# Substitutions in a minibinder directed at lumazine synthase

The target is 6,7-dimethyl-8-ribityllumazine synthase from Cutibacterium acnes, with the sequence: MSSRTTLGLSAPDLSGLDGSGLKVAVVAAQWHGTVMTGLLDGALRGLVDSGVHDPAVIRVPGSFELPVACASLADHFDALVALGVIIRGGTPHFDYVCDAATRGITDVAVRTKTPIGFGILTCDDEAQALDRAGLEGSHEDKGYEAAQAAIATLTALSTALASGPS

The starting design is a minibinder of 82 residues: SSFYKLSDEDFDILMQAQEFAFEKAAEINPNAFGFGGLSAEDFEAGYADMYDYMREHGASEEFLAFFAEFAAEEAEEYKQNQ

Co-folded model of the target and the binder:
Amino acid sequence: MSSRTTLGLSAPDLSGLDGSGLKVAVVAAQWHGTVMTGLLDGALRGLVDSGVHDPAVIRVPGSFELPVACASLADHFDALVALGVIIRGGTPHFDYVCDAATRGITDVAVRTKTPIGFGILTCDDEAQALDRAGLEGSHEDKGYEAAQAAIATLTALSTALASGPS
Amino acid sequence: SSFYKLSDEDFDILMQAQEFAFEKAAEINPNAFGFGGLSAEDFEAGYADMYDYMREHGASEEFLAFFAEFAAEEAEEYKQNQ
């Protein structure tokens, strides 16, 4: 009898069809430490709730570095979760960083056909970012949502490909 | 022209420059990833490598001037958050 169930053991390591068999990496910026802690903790909760076992966690300095990090990882994982925060206040480069990060991650996802959960906050100030980061008192849990989106996308594609013809 | 939207050409060159500079960063520190794990001096050098790459590969002068200012601010932010 298999270690998991009577019949499911025959393809456990190659299943890749549920969260327990998926290889997922979370790529998280470091800057804005409190916000990023909330986003990362939320993403990890979302992955655990989806059954993902032992996600990799890779840290980069800021949101500008997320595309190159995701590009380097895409061929090694079934899905990625990209987490960052960009705050308009205090930087004249807000629109530039948002453009580079968003276009860069979209380019990687399409080019590699790798689902990338998009958890990059673009906010007018830190209070907005804290409110979306799944911390105590936050109204939103964007890291959790990004993780769920990545797994839901991968699961939907796997289901469609398994049931569809050509 | 106060909005800095990347042309398709400048965007493509930027993506190439990031890959180039990231590979050099990994030679300095094999555990570096996305320039993380570098000293402040080596992080700044990584951004300088991106600038030099983009200049050599034909990025627009407007974008290069903008990137130089951006890189200086990123290096200072990295130094303060070490």

The site spans two helical stretches of the target, an adjoining strand and nearby loops. One stretch presents Phe64 and Val68 beside the acidic Glu65, and the other presents Tyr96 with the charged Asp99, Arg103, Asp107 and Arg111. The strand contributes Ile58 and Val60, and the loops supply Trp31, Pro61, Pro92 and His93.

All structures and binding outcomes described here are computational predictions, and none has been measured in an assay. Each mutant is made from, and compared with, the best design so far, called the working design.

## p.Phe66His

Phe66, in the binder's third helix, rests against target His93 and Tyr96. In the model, p.Phe66His appears to leave the binder better at binding the target.

The histidine keeps the contact with Tyr96 and meets target Pro92 in place of His93. Elsewhere, binder Leu6 reaches target Ala100 and binder Gln18 leaves target Val68. A smaller, more polar ring may suit this edge of the site. The substitution is carried forward.

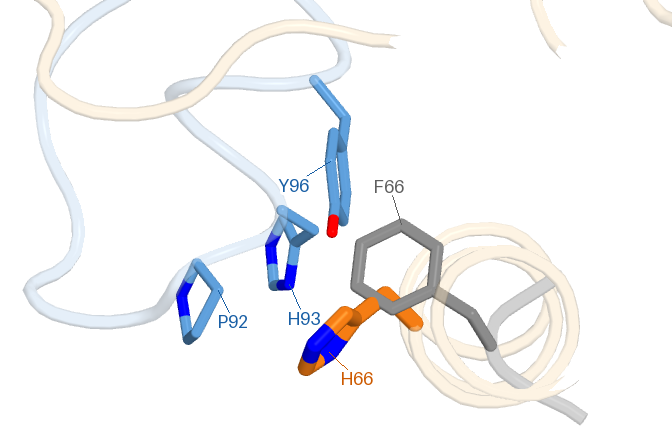
The p.Phe66His substitution beside target Pro92, His93 and Tyr96, with the old side chain gray, the new one orange and target residues blue. Each close-up shows one of several predicted models, with close polar atoms joined by dashes; the text counts only contacts that most of the models share.

## p.Phe43Ile

In the binder's second helix, Phe43 lies against target Pro61. The predicted verdict on p.Phe43Ile is a large loss of binding.

The mutant cannot be placed reliably on the target, so its contacts are unknown. Aromatic rings pack well against proline, and the shorter, branched isoleucine may fail to fill the same space. Phe43 stays.

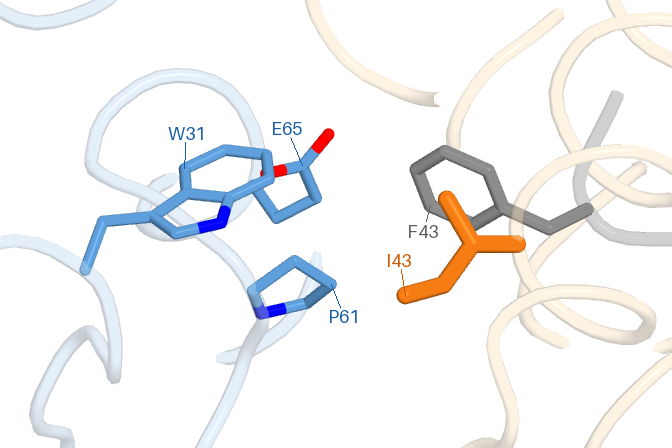
The p.Phe43Ile substitution with target Trp31, Pro61 and Glu65.

## p.Leu6Tyr

Leu6, in the binder's N-terminal loop, touches target Tyr96 and Ala100, while its backbone hydrogen-bonds to target Asp99 and Arg103. The prediction classes p.Leu6Tyr as strongly affinity-reducing.

No dependable arrangement of the complex emerges. One possibility is that the bulky phenol cannot fit while the backbone remains close enough to make its hydrogen bonds. The mutant is discarded.

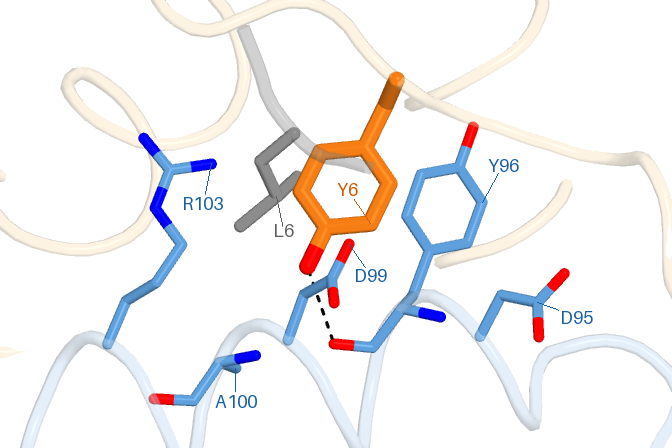
The p.Leu6Tyr substitution with target Asp95, Tyr96, Asp99, Ala100 and Arg103.

## p.Gly34Pro

Gly34, in the loop after the binder's first helix, only grazes target Val60, Pro61, Glu65, Val68 and Ala69. Following p.Gly34Pro, predicted affinity is maintained at about the level of the working design.

The proline ring settles against target Val60, Val68 and Ala69, but this added nonpolar contact brings no evident benefit. Glycine is retained.

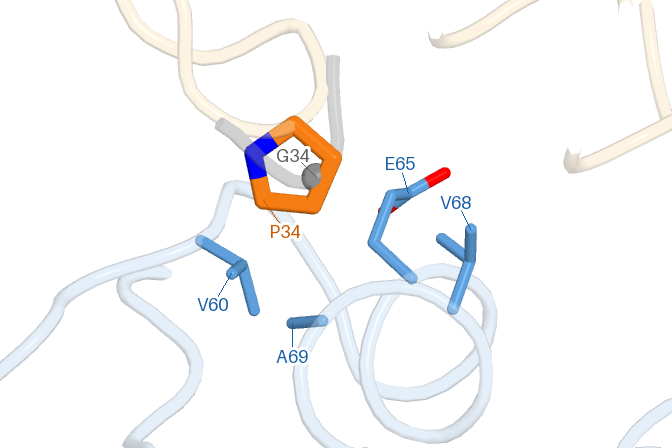
The p.Gly34Pro substitution with target Val60, Glu65, Val68 and Ala69.

## p.Leu6Ile/p.Gln18Met/p.Glu74Arg

Binder Leu6 sits on target Tyr96 and Ala100. Gln18, in the binder's first helix, contacts target Phe64 and hydrogen-bonds to its backbone. Glu74, in the third helix, touches target Trp31 and lies near the similarly charged target Glu65. When p.Leu6Ile/p.Gln18Met/p.Glu74Arg is introduced, the modelled complex is tighter.

Ile6 keeps Tyr96 and the backbone hydrogen bonds but gives up Ala100. Met18 lacks the hydrogen bond of the glutamine and lies across target Phe64 and Val68. Arg74 contacts Trp31 and Phe64 and forms a salt bridge with Glu65. Binder Phe70 also gains target Tyr96, while binder Met50 and His66 lose their target contacts.

Turning repulsion into attraction at Glu65 is a plausible contributor, although this mutant alone cannot apportion the credit. All three substitutions enter the working design.

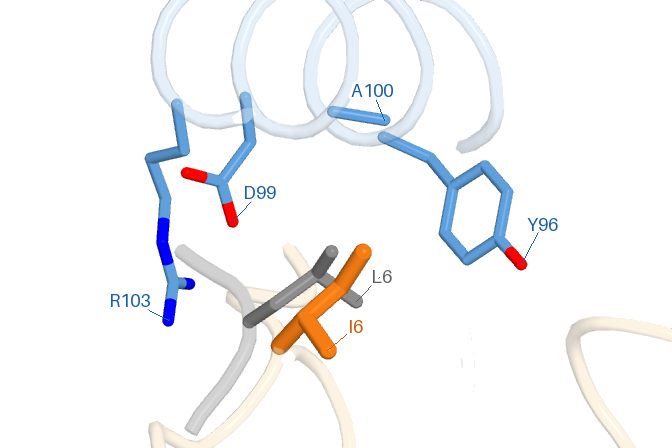
The p.Leu6Ile substitution with target Tyr96, Asp99, Ala100 and Arg103.

## p.Ala45Asn

Ala45, in the binder's second helix, has no consistent contact with the target. Relative to the working design, p.Ala45Asn is predicted to make a poorer binder.

The asparagine has no consistent contact either. Binder His66 regains target Tyr96 and binder Phe35 loses target Val68, shifts that do not clearly explain the result. The lower helix propensity of asparagine may be responsible, and alanine is kept.

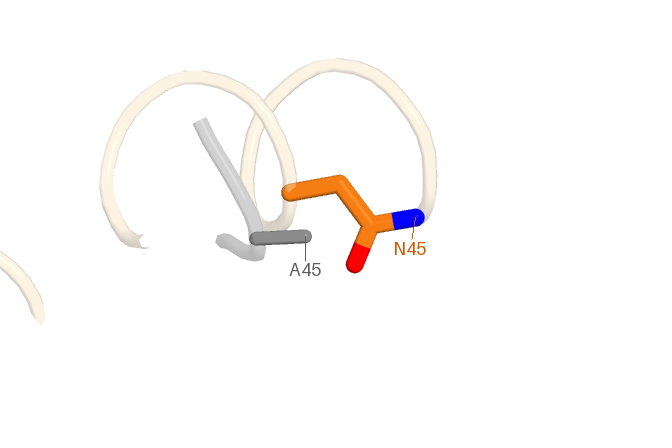
The p.Ala45Asn substitution, with no target residue near enough to be drawn.

## p.Glu19Gly/p.Phe35Tyr/p.Phe67Val

Glu19, in the binder's first helix, forms a salt bridge with target Arg111. The binder's loop residue Phe35 contacts target Val68, and Phe67 in its third helix brushes target Phe64 and Tyr96. In the model, p.Glu19Gly/p.Phe35Tyr/p.Phe67Val appears to leave the binder far worse at binding.

Gly19 loses the salt bridge, Tyr35 lies against target Gln30, and Val67 only skims Tyr96. Among other shifts, binder Phe33 exchanges target Ile58 for Val68, and binder Arg74 leaves Phe64. The lost charge pair, a glycine within a helix, altered loop packing or the smaller side chain at position 67 could each contribute. None of the three substitutions is kept.

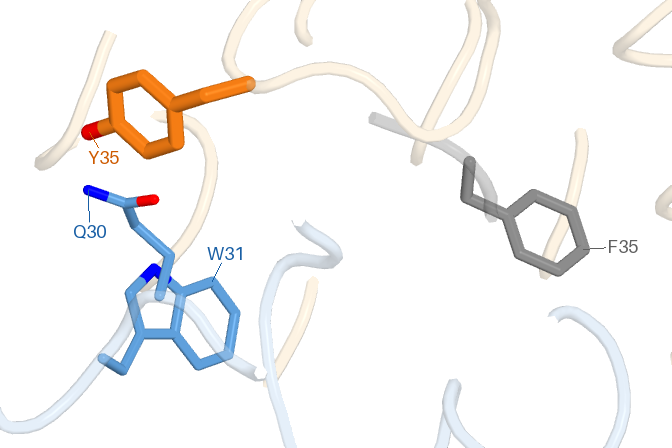
The p.Phe35Tyr substitution with target Gln30 and Trp31, with the old binder superimposed on the new pose.

## p.Glu77Tyr

Glu77, late in the binder's third helix, lies against target Trp31. For p.Glu77Tyr, the computed verdict is a large loss of binding.

The tyrosine retains Trp31 and reaches target Pro92, but binder Asn81 loses Trp31, and binder Phe33 and Phe35 lose target Ile58 and Val68, respectively. Accommodating the larger ring may displace the binder enough to spoil packing elsewhere. Glu77 remains.

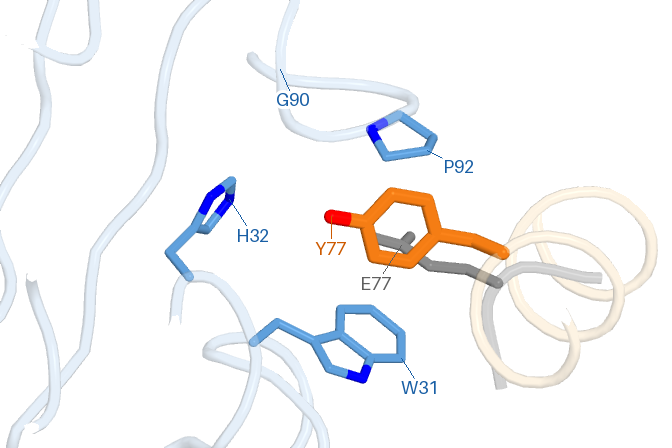
The p.Glu77Tyr substitution with target Trp31, His32, Gly90 and Pro92.

## p.Arg74Glu

Binder Arg74 contacts target Trp31 and Phe64 and pairs with target Glu65. The p.Arg74Glu substitution, which restores the starting residue, is predicted to be strongly affinity-reducing.

The glutamate still touches Trp31, but it loses Phe64 and again places a negative charge near Glu65. Because binder Ile6 and Met18 are unchanged, this mutant isolates position 74 and supports the inference that the arginine matters, probably through its salt bridge. Arg74 is kept.

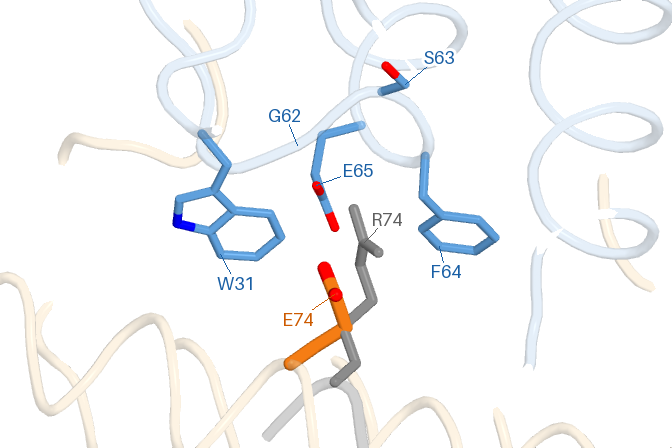
The p.Arg74Glu substitution with target Trp31, Gly62, Ser63, Phe64 and Glu65.

## p.Arg74Phe

The p.Arg74Phe substitution puts an aromatic ring where the same binder arginine meets target Trp31, Phe64 and Glu65. With the working design as reference, predicted affinity decreases sharply.

The model finds no trustworthy placement for this mutant. Since a neutral ring and an acid both fare badly, merely avoiding repulsion seems insufficient. The position probably benefits from a flexible chain ending in a positive charge, and arginine again stays.

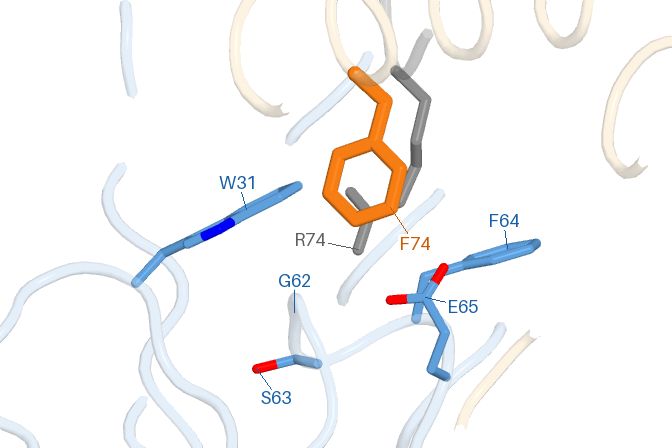
The p.Arg74Phe substitution with target Trp31, Gly62, Ser63, Phe64 and Glu65.

## p.Asp8Arg

Asp8, early in the binder's first helix, forms a salt bridge with target Arg103. When p.Asp8Arg is introduced, the modelled complex is about as tight as before.

The new arginine lies near the like charge of Arg103 but pairs with target Asp107, which binder Asp12 now also approaches. Attraction and repulsion may roughly cancel on this patch of mixed charge. The substitution is not adopted.

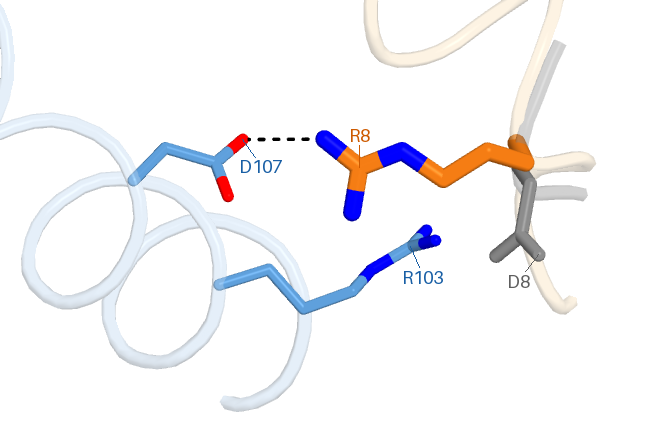
The p.Asp8Arg substitution with target Arg103 and Asp107.

## p.Tyr4Lys

Tyr4, in the binder's N-terminal loop, leans on target Tyr96. Relative to the working design, p.Tyr4Lys is expected to give a roughly equivalent binder.

The lysine contacts target Asp95 instead, while binder Phe3 loses that residue. Binder Ile6 and Phe11 gain contacts and binder Phe35 loses one, so the packing seems to be redistributed without net benefit. Tyr4 is retained.

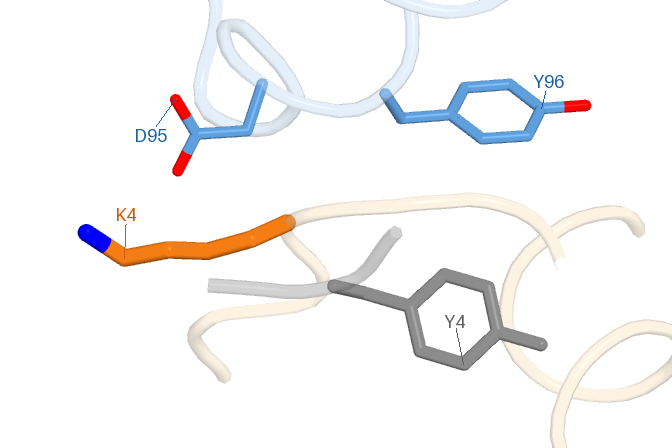
The p.Tyr4Lys substitution with target Asp95 and Tyr96.

## p.Phe63His

Phe63, in the binder's third helix, also touches target Tyr96. In the model, p.Phe63His appears to improve binding.

The histidine preserves this contact and adds a hydrogen bond to Tyr96. Binder Ile6, Phe11 and His66 pick up target Ala100, Asp107 and Tyr96, respectively, while binder Phe35 loses target Val68. A ring that can both pack and hydrogen-bond probably complements tyrosine better than a purely nonpolar one. The substitution joins the working design.

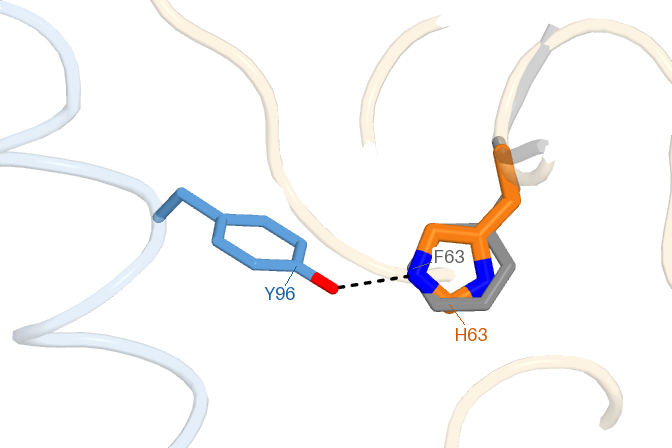
The p.Phe63His substitution with target Tyr96.

## p.Phe3Tyr/p.Lys5Pro/p.Ala26Gln

In the binder's N-terminal loop, Phe3 contacts target Asp95 and Lys5 grazes target Asp99. Ala26, in its first helix, has no regular partner on the target. The predicted verdict on p.Phe3Tyr/p.Lys5Pro/p.Ala26Gln is neutral.

Tyr3 moves to target Tyr96 as binder Tyr4 moves from Tyr96 to Asp95. Pro5 still only grazes Asp99, and Gln26 finds no lasting contact. The two rings effectively trade partners, which may explain the outcome, although opposing effects cannot be excluded. The working design is unchanged.

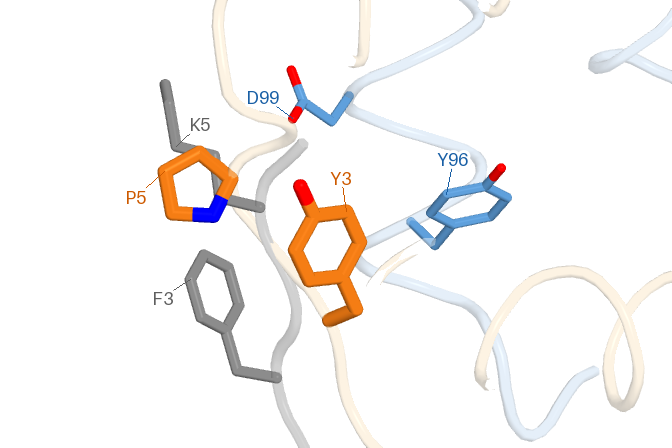
The p.Phe3Tyr/p.Lys5Pro substitutions with target Tyr96 and Asp99, with the old binder superimposed on the new pose.

## p.Glu69Asp

Glu69, in the binder's third helix, makes only marginal contact with target His93. The prediction classes p.Glu69Asp as affinity-neutral.

The aspartate hydrogen-bonds to His93, and binder Phe35 regains target Val68. Competition from water, or the weaker helix propensity of aspartate, may offset these additions. Glu69 stays.

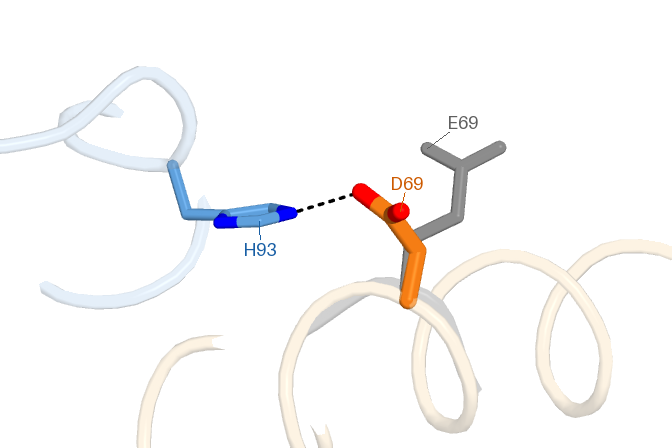
The p.Glu69Asp substitution with target His93.

## p.Glu73Asp

One helical turn further along the binder, Glu73 rests against target His93. Following p.Glu73Asp, computed affinity stays near that of the working design.

The shorter acid keeps the contact and adds a hydrogen bond to His93, and binder Phe35 again recovers target Val68. Either acid seems to be tolerated here, and the substitution is not carried forward.

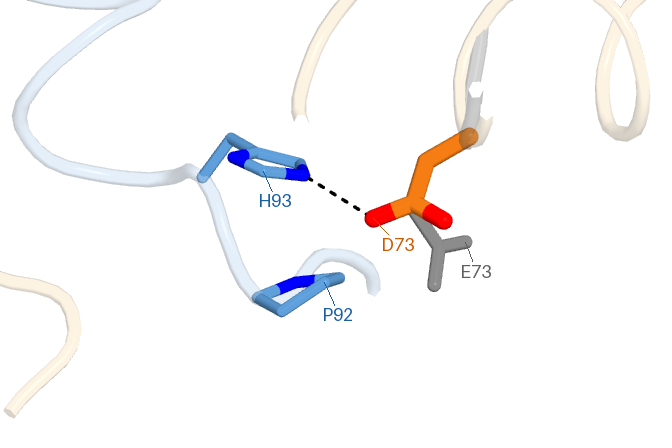
The p.Glu73Asp substitution with target Pro92 and His93.

## The final design and the preferences of the site

The best design overall carries p.Leu6Ile/p.Gln18Met/p.Phe63His/p.Phe66His/p.Glu74Arg. Its interface is modelled with confidence, and it is predicted to bind far better than the starting design.

Its sequence is: SSFYKISDEDFDILMQAMEFAFEKAAEINPNAFGFGGLSAEDFEAGYADMYDYMREHGASEEHLAHFAEFAAERAEEYKQNQ

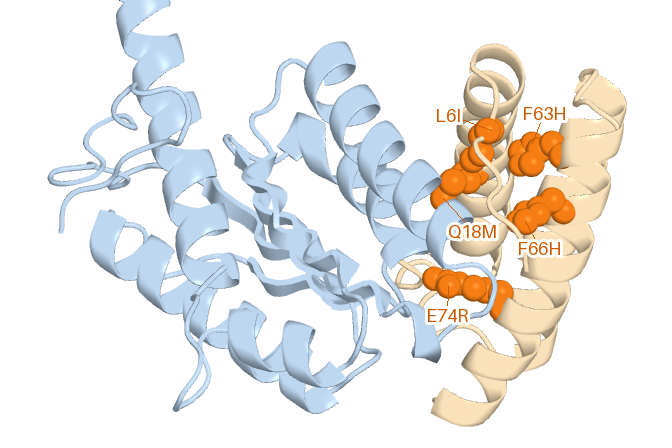
The whole final complex, with the target pale blue, the binder pale orange and the side chains that differ from the start as orange spheres.

The predictions favor a nonpolar center, in which binder Leu14, Met18, Phe22, Tyr47 and Phe70 cover the patch formed by target Phe64 and Val68, and binder Phe33 extends to target Ile58 and Leu73. Beside it, the best-supported preference is for arginine at binder position 74, pairing with target Glu65 and joining binder Glu77, Tyr78 and Asn81 around target Trp31.

Near target Tyr96, histidine is favored over phenylalanine at binder positions 63 and 66. Binder position 6 suits an aliphatic side chain, with its backbone bonded to target Asp99 and Arg103. The predictions also favor keeping binder Phe43 and Ala45, although neither is a steady contact in the final complex. Binder Glu19 pairs with target Arg111, but its importance is not tested separately.

The changes to avoid, by these predictions, are tyrosine at binder positions 6 or 77, glutamate or phenylalanine at 74, isoleucine at 43, asparagine at 45, and the combination p.Glu19Gly/p.Phe35Tyr/p.Phe67Val. Extra packing at binder position 34 and extra hydrogen bonds to target His93 bring no clear predicted gain, so an added contact is not in itself a reason to keep a substitution.